# Varying an antibody against an EthD domain protein

The starting design is an antibody Fv that sits across a helix, a strand and nearby loops of an EthD domain-containing protein from Actinomycetes.

Target: MHKLLVLYPHPTDPEAFKAHYEGTHLPLAAKLPGMLDHRYTFEVHAEPESPYFALFEADFPDAATMAAALASPEGQAVQADVPNYATGGAVVLDYPVLTR

Starting design: VH: EVQLVESGAEVKKPGASVKVSCKASGYDFTFHNIHWVRQAPGQRLEWMGWINIGQDKKKYSQKFQDRVTITRDTSASTAYMELSSLRSEDTAIYYCAREIDEILKGGNYWIFLPGGYWGQGTLVTVSS VL: QSALTQPASVSGSPGQSITISCTGTSSDIGRYARFSWFQQHPGKAPKLMLYDDSNRPSGVSSRFSGSKSGNTASLTISGLQAEDEADYYCSSRGSGNELVFGGGTKLTVL

Here is the predicted structure of the unmutated complex.
Amino acid sequence: MHKLLVLYPHPTDPEAFKAHYEGTHLPLAAKLPGMLDHRYTFEVHAEPESPYFALFEADFPDAATMAAALASPEGQAVQADVPNYATGGAVVLDYPVLTR
Amino acid sequence: EVQLVESGAEVKKPGASVKVSCKASGYDFTFHNIHWVRQAPGQRLEWMGWINIGQDKKKYSQKFQDRVTITRDTSASTAYMELSSLRSEDTAIYYCAREIDEILKGGNYWIFLPGGYWGQGTLVTVSS
Amino acid sequence: QSALTQPASVSGSPGQSITISCTGTSSDIGRYARFSWFQQHPGKAPKLMLYDDSNRPSGVSSRFSGSKSGNTASLTISGLQAEDEADYYCSSRGSGNELVFGGGTKLTVL
Repeated sequence: MHKLLVLYPHPTDPEAFKAHYEGTHLPLAAKLPGMLDHRYTFEVHAEPESPYFALFEADFPDAATMAAALASPEGQAVQADVPNYATGGAVVLDYPVLTR
Repeated sequence: EVQLVESGAEVKKPGASVKVSCKASGYDFTFHNIHWVRQAPGQRLEWMGWINIGQDKKKYSQKFQDRVTITRDTSASTAYMELSSLRSEDTAIYYCAREIDEILKGGNYWIFLPGGYWGQGTLVTVSS
Repeated sequence: QSALTQPASVSGSPGQSITISCTGTSSDIGRYARFSWFQQHPGKAPKLMLYDDSNRPSGVSSRFSGSKSGNTASLTISGLQAEDEADYYCSSRGSGNELVFGGGTKLTVL
């Protein structure tokens, strides 16, 4: 299992972020080929304050499947949409999942 | 290399419309947004809106939303901005711009915009 | 009234450092605002010099640097050169994620 994690620093307009994210971005992300599951939140807690407003997680069978998804037309459409809502930028991470 | 080439200068009468084209080359046109920004003589830059080329989705500035239409033709790798009901104060240079995609530091951080690549500008003159 | 306020002009001599400020009003520009800077020579399209407050695109000289404190962004040009004479615009996102530009600053190199 390989995971994609996207962390969103605080945007200028949080309500505009949420509206676009749920109305436009998530429908695009749902089309990513080979993605097993995904989830998100607008409540990221840390002390004294979270540097992140939101996060997205997606599961893939392996790194090659994730790389192919991001390189696909669907992946490029997802990447091109990020500037429409993520005024604080985005941190994109991926890693193999180890389980016991 | 990324290039944006705009259509030639236009002279219009008040009440008319103008449609400026922006032909893109050097990248996959459908994978990047196009912005439209104008500048009246001696004035600041004004953002008019953008288009997600691949999805054909638009966002317009509140100031221009009633008069601007942004479209694209993917087969021609060309974006368009049409401004209707022209007034003398619409005399300006109209630019198209694409966001920069090399912003990712080490591939892990995406920072957006605006306009890392700009068209040469299209002068639109509105006079009686 | 622009949501982003810049001085109308600044000047400096070759070799000096100068700083251009850009201040957002608290009502329009939140504490999480991120700033970009554009250079524009007469008759030319704007050129992106800085984004995300302090980052330089490839091909922009390290003489250009940026910082932010609260709602005020700063562009600093060190080792000032004649070709730096231009208009400089700051930009950020405002309400509704609309792009906002400052009024511009004319830099004169004396």

Numbering runs sequentially along each chain, without an antibody numbering scheme. Heavy CDR-H3 lies along target Ala90 to Leu93, while CDR-H1 and CDR-H2 meet the helix that includes Gln76 to Asn84. The light chain reaches loops bearing target His10, Glu49 and Gly88.

All structures and effects here are computed, from comparisons of predicted interfaces, and none is measured. Each mutant is built on and compared with the best design so far, called the reference.

## CDR-H3 along the loop and strand

The first mutant is heavy Ile111Arg + light Gly94Ala. The isoleucine only grazes target Gly89, and the glycine grazes Thr12. Our model estimates that the pair boosts binding, so it becomes the reference.

Arg111 lies against target Gly88 and Gly89 and hydrogen-bonds to the backbone of Thr87 and Gly88, while Ala94 remains marginal. Heavy Asn52 takes over bonds to target Ala80 and Asn84 from heavy Asn33 and Trp50, and heavy Gln55 trades target Leu28 for Asp81. Arginine suits exposed backbone carbonyls, but neither mutation is tested alone.

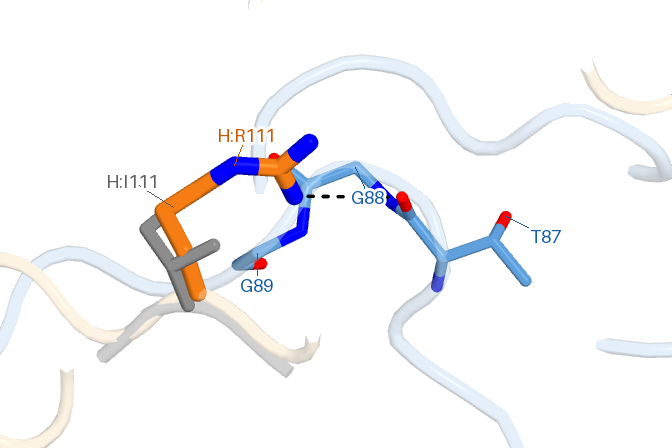
Heavy Ile111Arg beside target Thr87, Gly88 and Gly89, with the old side chain gray, the new one orange and the target blue. Only one of the repeated predictions is pictured each time, with dashes for its possible hydrogen bonds; only those that persist from model to model count as bonds in the text.

Next comes heavy Asn108Asp + Tyr109Thr. Asn108 hydrogen-bonds to target Val92 through both backbone and side chain and touches Leu93, while Tyr109 rests on Val91. Predicted affinity stands below that of the reference. Both new residues merely brush the strand, and heavy Arg111 loses part of its hold. The loop probably sits less well, though either mutation could be responsible.

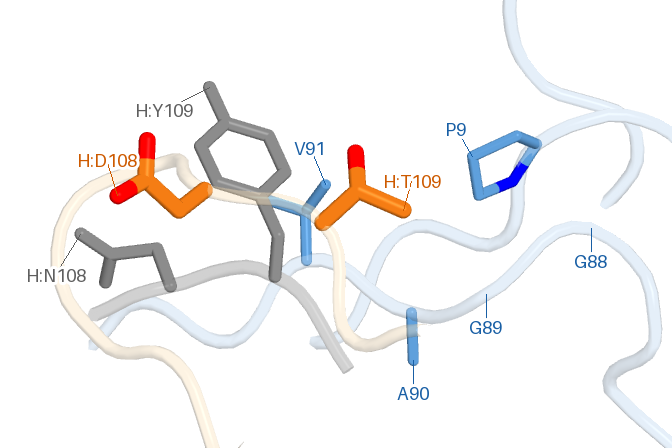
Heavy Asn108Asp + Tyr109Thr near target Pro9 and Gly88 to Val91, with the old binder laid onto the new pose.

## CDR-H2 beside the helix

Heavy Gly54Phe replaces a residue with no steady target contact. The sequence containing it is predicted to bind far more tightly and becomes the reference. The ring settles against target Gln76, Ala77 and Ala80. Small alanines probably leave room for it to cover the helix surface, outweighing a lost contact between heavy Asn108 and target Leu93.

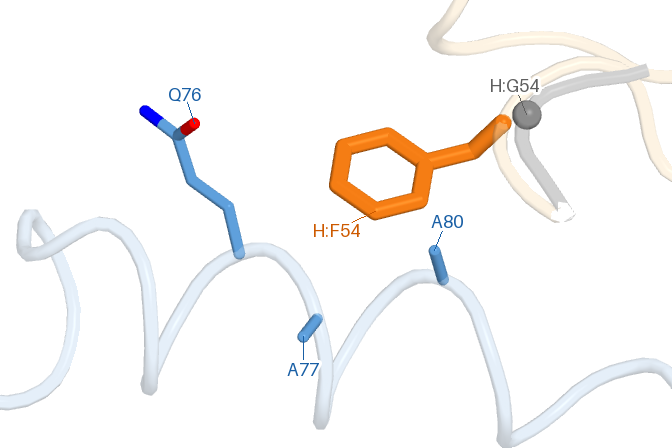
Heavy Gly54Phe with target Gln76, Ala77 and Ala80.

## On either side of target Gly89

Light Arg34Phe changes a residue that touches target Gly88 and hydrogen-bonds to its backbone. Its computed effect on binding is a probable impairment. The ring keeps the touch but cannot donate a hydrogen bond, which likely explains the loss.

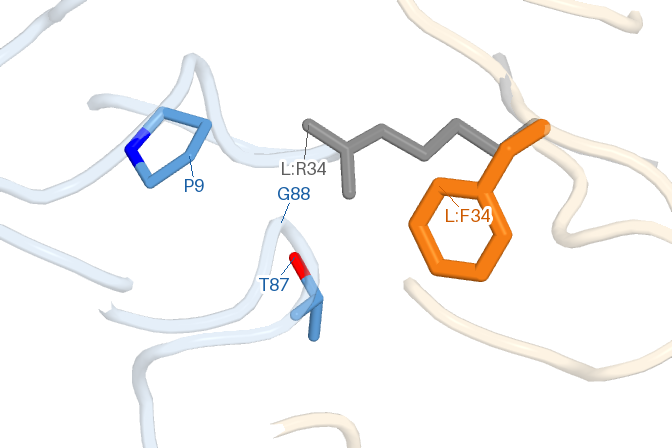
Light Arg34Phe with target Pro9, Thr87 and Gly88.

Heavy Phe112Tyr adds a hydroxyl to a ring nestled against target Val82, Pro83 and Gly89. This mutant is expected to bind less tightly than the reference. Tyrosine loses Gly89, heavy Trp110 leaves target Val82, and heavy Asn108 drops a bond to Val92. The hydroxyl may fit poorly in this largely nonpolar spot and disturb its neighbours.

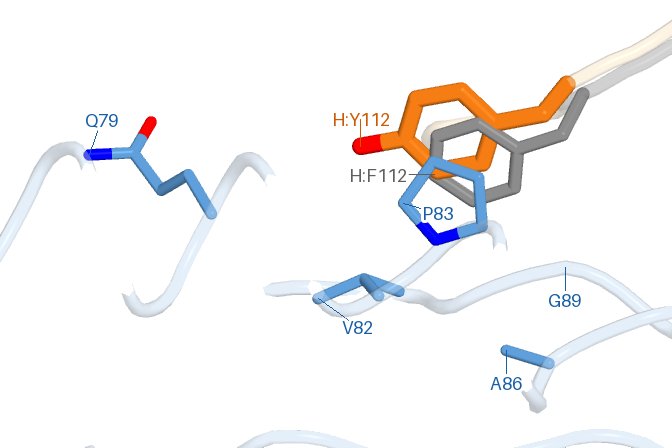
Heavy Phe112Tyr with target Gln79, Val82, Pro83, Ala86 and Gly89.

Heavy Tyr109Lys replaces the ring resting on target Val91. In a word, the prediction is neutral, and the reference stays. Lysine only skims target Ala90 and heavy Asn108 loses its side-chain bond to Val92, while light Gly96 gains a backbone bond to target Asp13. The ring seems dispensable, which casts suspicion on Asn108Asp in the earlier pair.

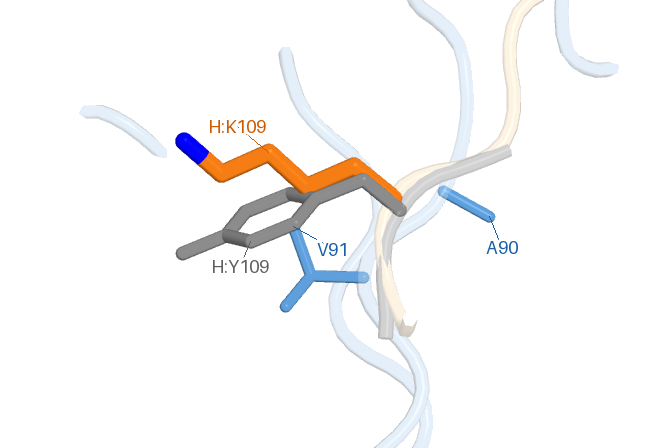
Heavy Tyr109Lys with target Ala90 and Val91.

## The light-chain loops and the strand edge

Light Tyr32Phe removes the hydroxyl from a ring lying against target His10. Our model estimates essentially no change in binding, so it is not kept. Phenylalanine retains His10 and also touches Glu49, and the light Gly96 bond to target Asp13 appears again. The hydroxyl evidently adds little.

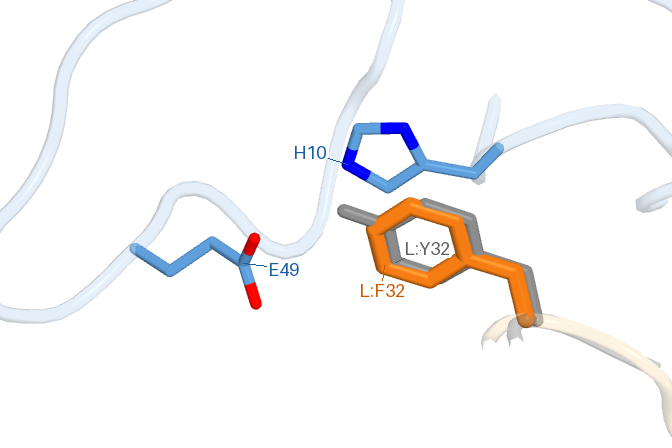
Light Tyr32Phe with target His10 and Glu49.

Light Asn97Gly removes a side chain that touches target Thr87. Computed affinity stands about level with the reference, which is retained. Glycine makes only a glancing contact with target Thr12, suggesting that the asparagine contributes little.

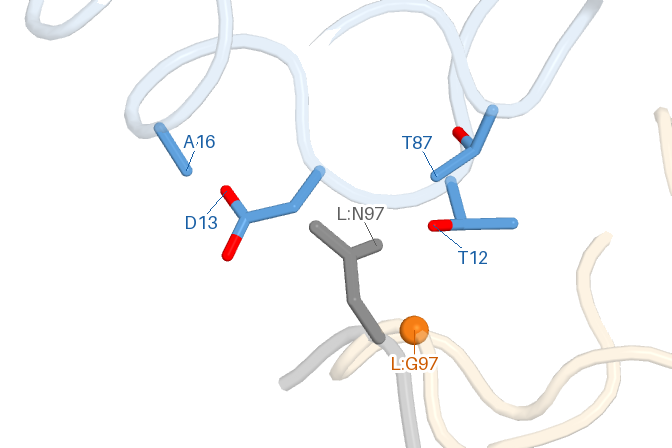
Light Asn97Gly with target Thr12, Asp13, Ala16 and Thr87.

Heavy Asn108Arg + light Tyr32Phe alters the residues that bond to target Val92 and lean on His10, respectively. This sequence is predicted to bind more loosely. Phe32 behaves as before, Arg108 keeps only the backbone pairing with Val92, and heavy Trp50 leaves target Asn84. Since Tyr32Phe alone is neutral, arginine is the likely cause. Its bulk may matter, because Tyr109Lys loses the same side-chain bond without penalty.

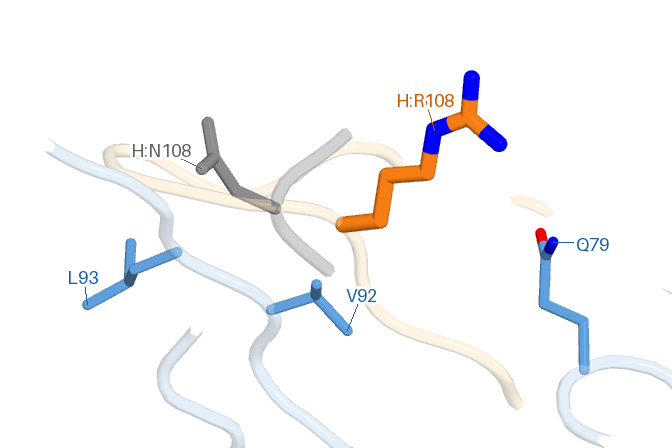
Heavy Asn108Arg with target Gln79, Val92 and Leu93.

Light Tyr32Thr puts a small, branched side chain in place of the ring on target His10. The modelled result is a large impairment of binding. Threonine still reaches His10, but neighbouring light Arg31 loses its salt bridge to target Glu49. Given that phenylalanine is tolerated, an aromatic ring probably helps hold this loop in position.

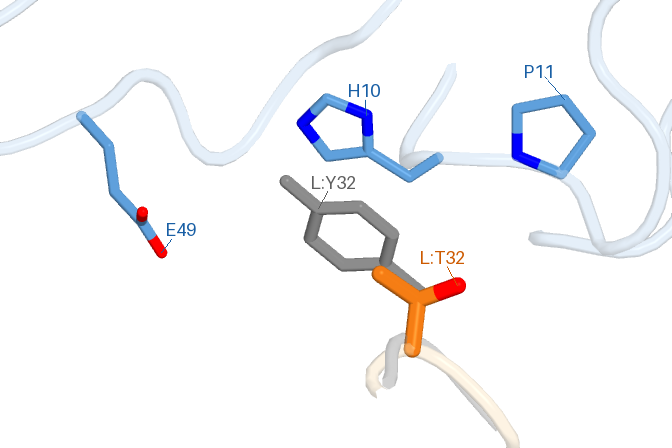
Light Tyr32Thr with target His10, Pro11 and Glu49.

## Across CDR-H3 and the light chain

Heavy Phe112Tyr + light Arg34Phe changes both the ring on target Val82, Pro83 and Gly89 and the donor to Gly88. The mutant is expected to bind much less tightly than the reference. Tyr112 again misses Gly89, Phe34 now hardly reaches the target, and heavy Trp110 loses target Gln79. Two individually unfavorable mutations appear to compound around the same loop.

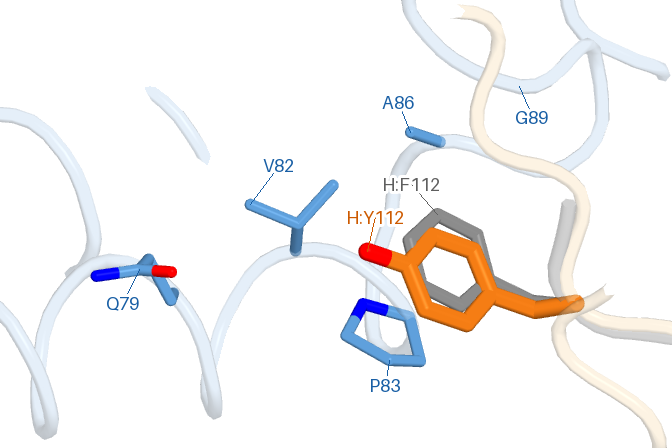
Heavy Phe112Tyr with target Gln79, Val82, Pro83, Ala86 and Gly89.

Heavy Asn108Asp + light Tyr32Thr replaces the partners of target Val92 and His10. In short, predicted binding is far worse. The model cannot place this mutant reliably, so its contacts offer no explanation. Tyr32Thr is already costly alone, leaving the aspartate's share unknown.

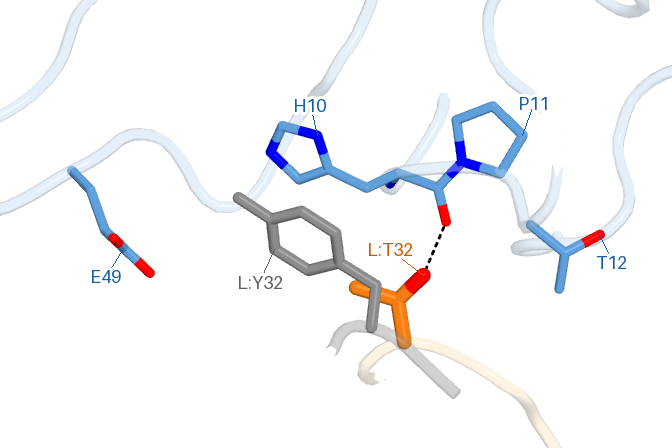
Light Tyr32Thr with target His10, Pro11, Thr12 and Glu49.

Heavy Phe112Ile + light Arg31Thr changes the ring on target Val82, Pro83 and Gly89 and the salt-bridge partner of Glu49. Our model estimates that binding diminishes sharply. Isoleucine touches target Pro83 and Thr87 instead, threonine finds no lasting contact, and heavy Asn108 loses its backbone pairing with Val92. A branched side chain may fill the ring's space poorly, but its cost cannot be separated from the missing charge.

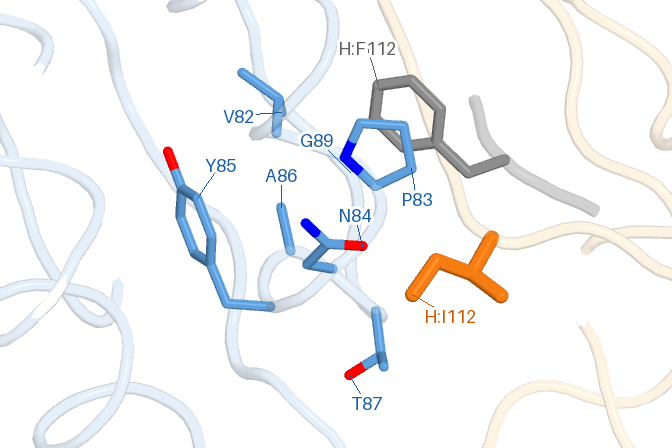
Heavy Phe112Ile with target Val82 to Thr87 and Gly89.

Light Arg31Thr + Gly96Trp replaces the arginine paired with target Glu49 and a glycine that skims Asp13. Predicted affinity falls below the reference. Neither new residue engages the target steadily, although heavy Asn108 regains target Leu93. The lost salt bridge is a plausible cause, but tryptophan could also strain its loop.

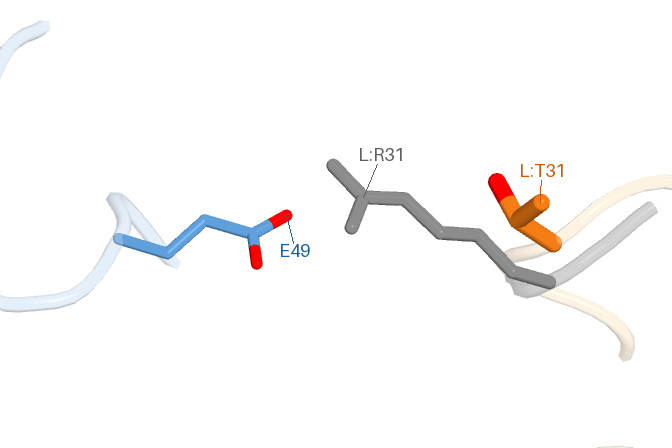
Light Arg31Thr with target Glu49.

## CDR-H2 at target Ala80 and Asn84

Heavy Asn52Leu replaces an amide that hydrogen-bonds to target Asn84 and the backbone of Ala80. The sequence containing it is predicted to bind far more loosely. Leucine touches Ala80 but makes neither bond, and heavy Gln55 loses its packing against target Asp81. A new contact between heavy Asn108 and target Val92 does not compensate. With size roughly preserved, polarity is probably what matters.

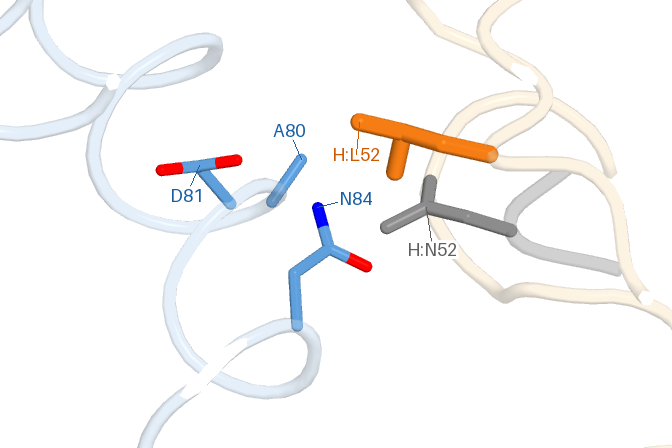
Heavy Asn52Leu with target Ala80, Asp81 and Asn84.

## What this surface asks of a binder

The best design carries heavy Gly54Phe + Ile111Arg and light Gly94Ala. It is predicted to bind far better than the start, with a confidently modelled interface.

Final design: VH: EVQLVESGAEVKKPGASVKVSCKASGYDFTFHNIHWVRQAPGQRLEWMGWINIFQDKKKYSQKFQDRVTITRDTSASTAYMELSSLRSEDTAIYYCAREIDEILKGGNYWRFLPGGYWGQGTLVTVSS VL: QSALTQPASVSGSPGQSITISCTGTSSDIGRYARFSWFQQHPGKAPKLMLYDDSNRPSGVSSRFSGSKSGNTASLTISGLQAEDEADYYCSSRASGNELVFGGGTKLTVL

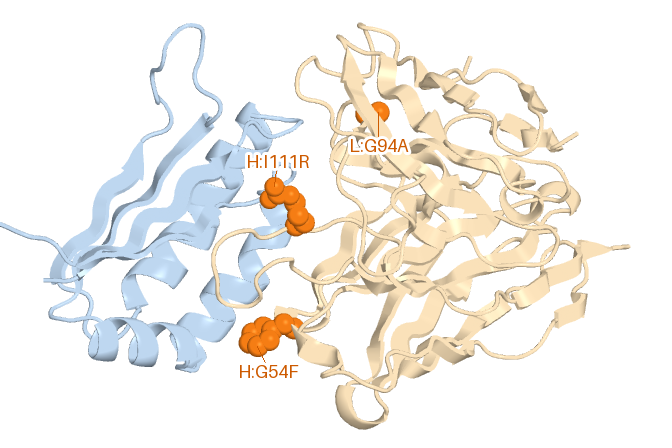
The whole final complex, with the target pale blue, the binder pale orange and side chains that differ from the start as orange spheres.

On the target helix, the predictions favor an aromatic ring at heavy 54, a small polar amide at heavy 52 and phenylalanine at heavy 112. Along the strand, they favor keeping heavy Asn108 paired with target Val92. Heavy Trp110 also pairs with the backbone, at Ala90, but is never varied.

Around the target's loops, they favor a donor for Gly88 at light 34 and a ring against His10 at light 32. Arginines at heavy 111 and light 31 also look useful, although both are changed only alongside other mutations. Heavy 109 and light 97 each tolerate a substantial change.

The predictions argue against swapping the donors at heavy 52 or light 34 for nonpolar groups, adding a hydroxyl at heavy 112, shrinking light 32 or putting a charged side chain at heavy 108.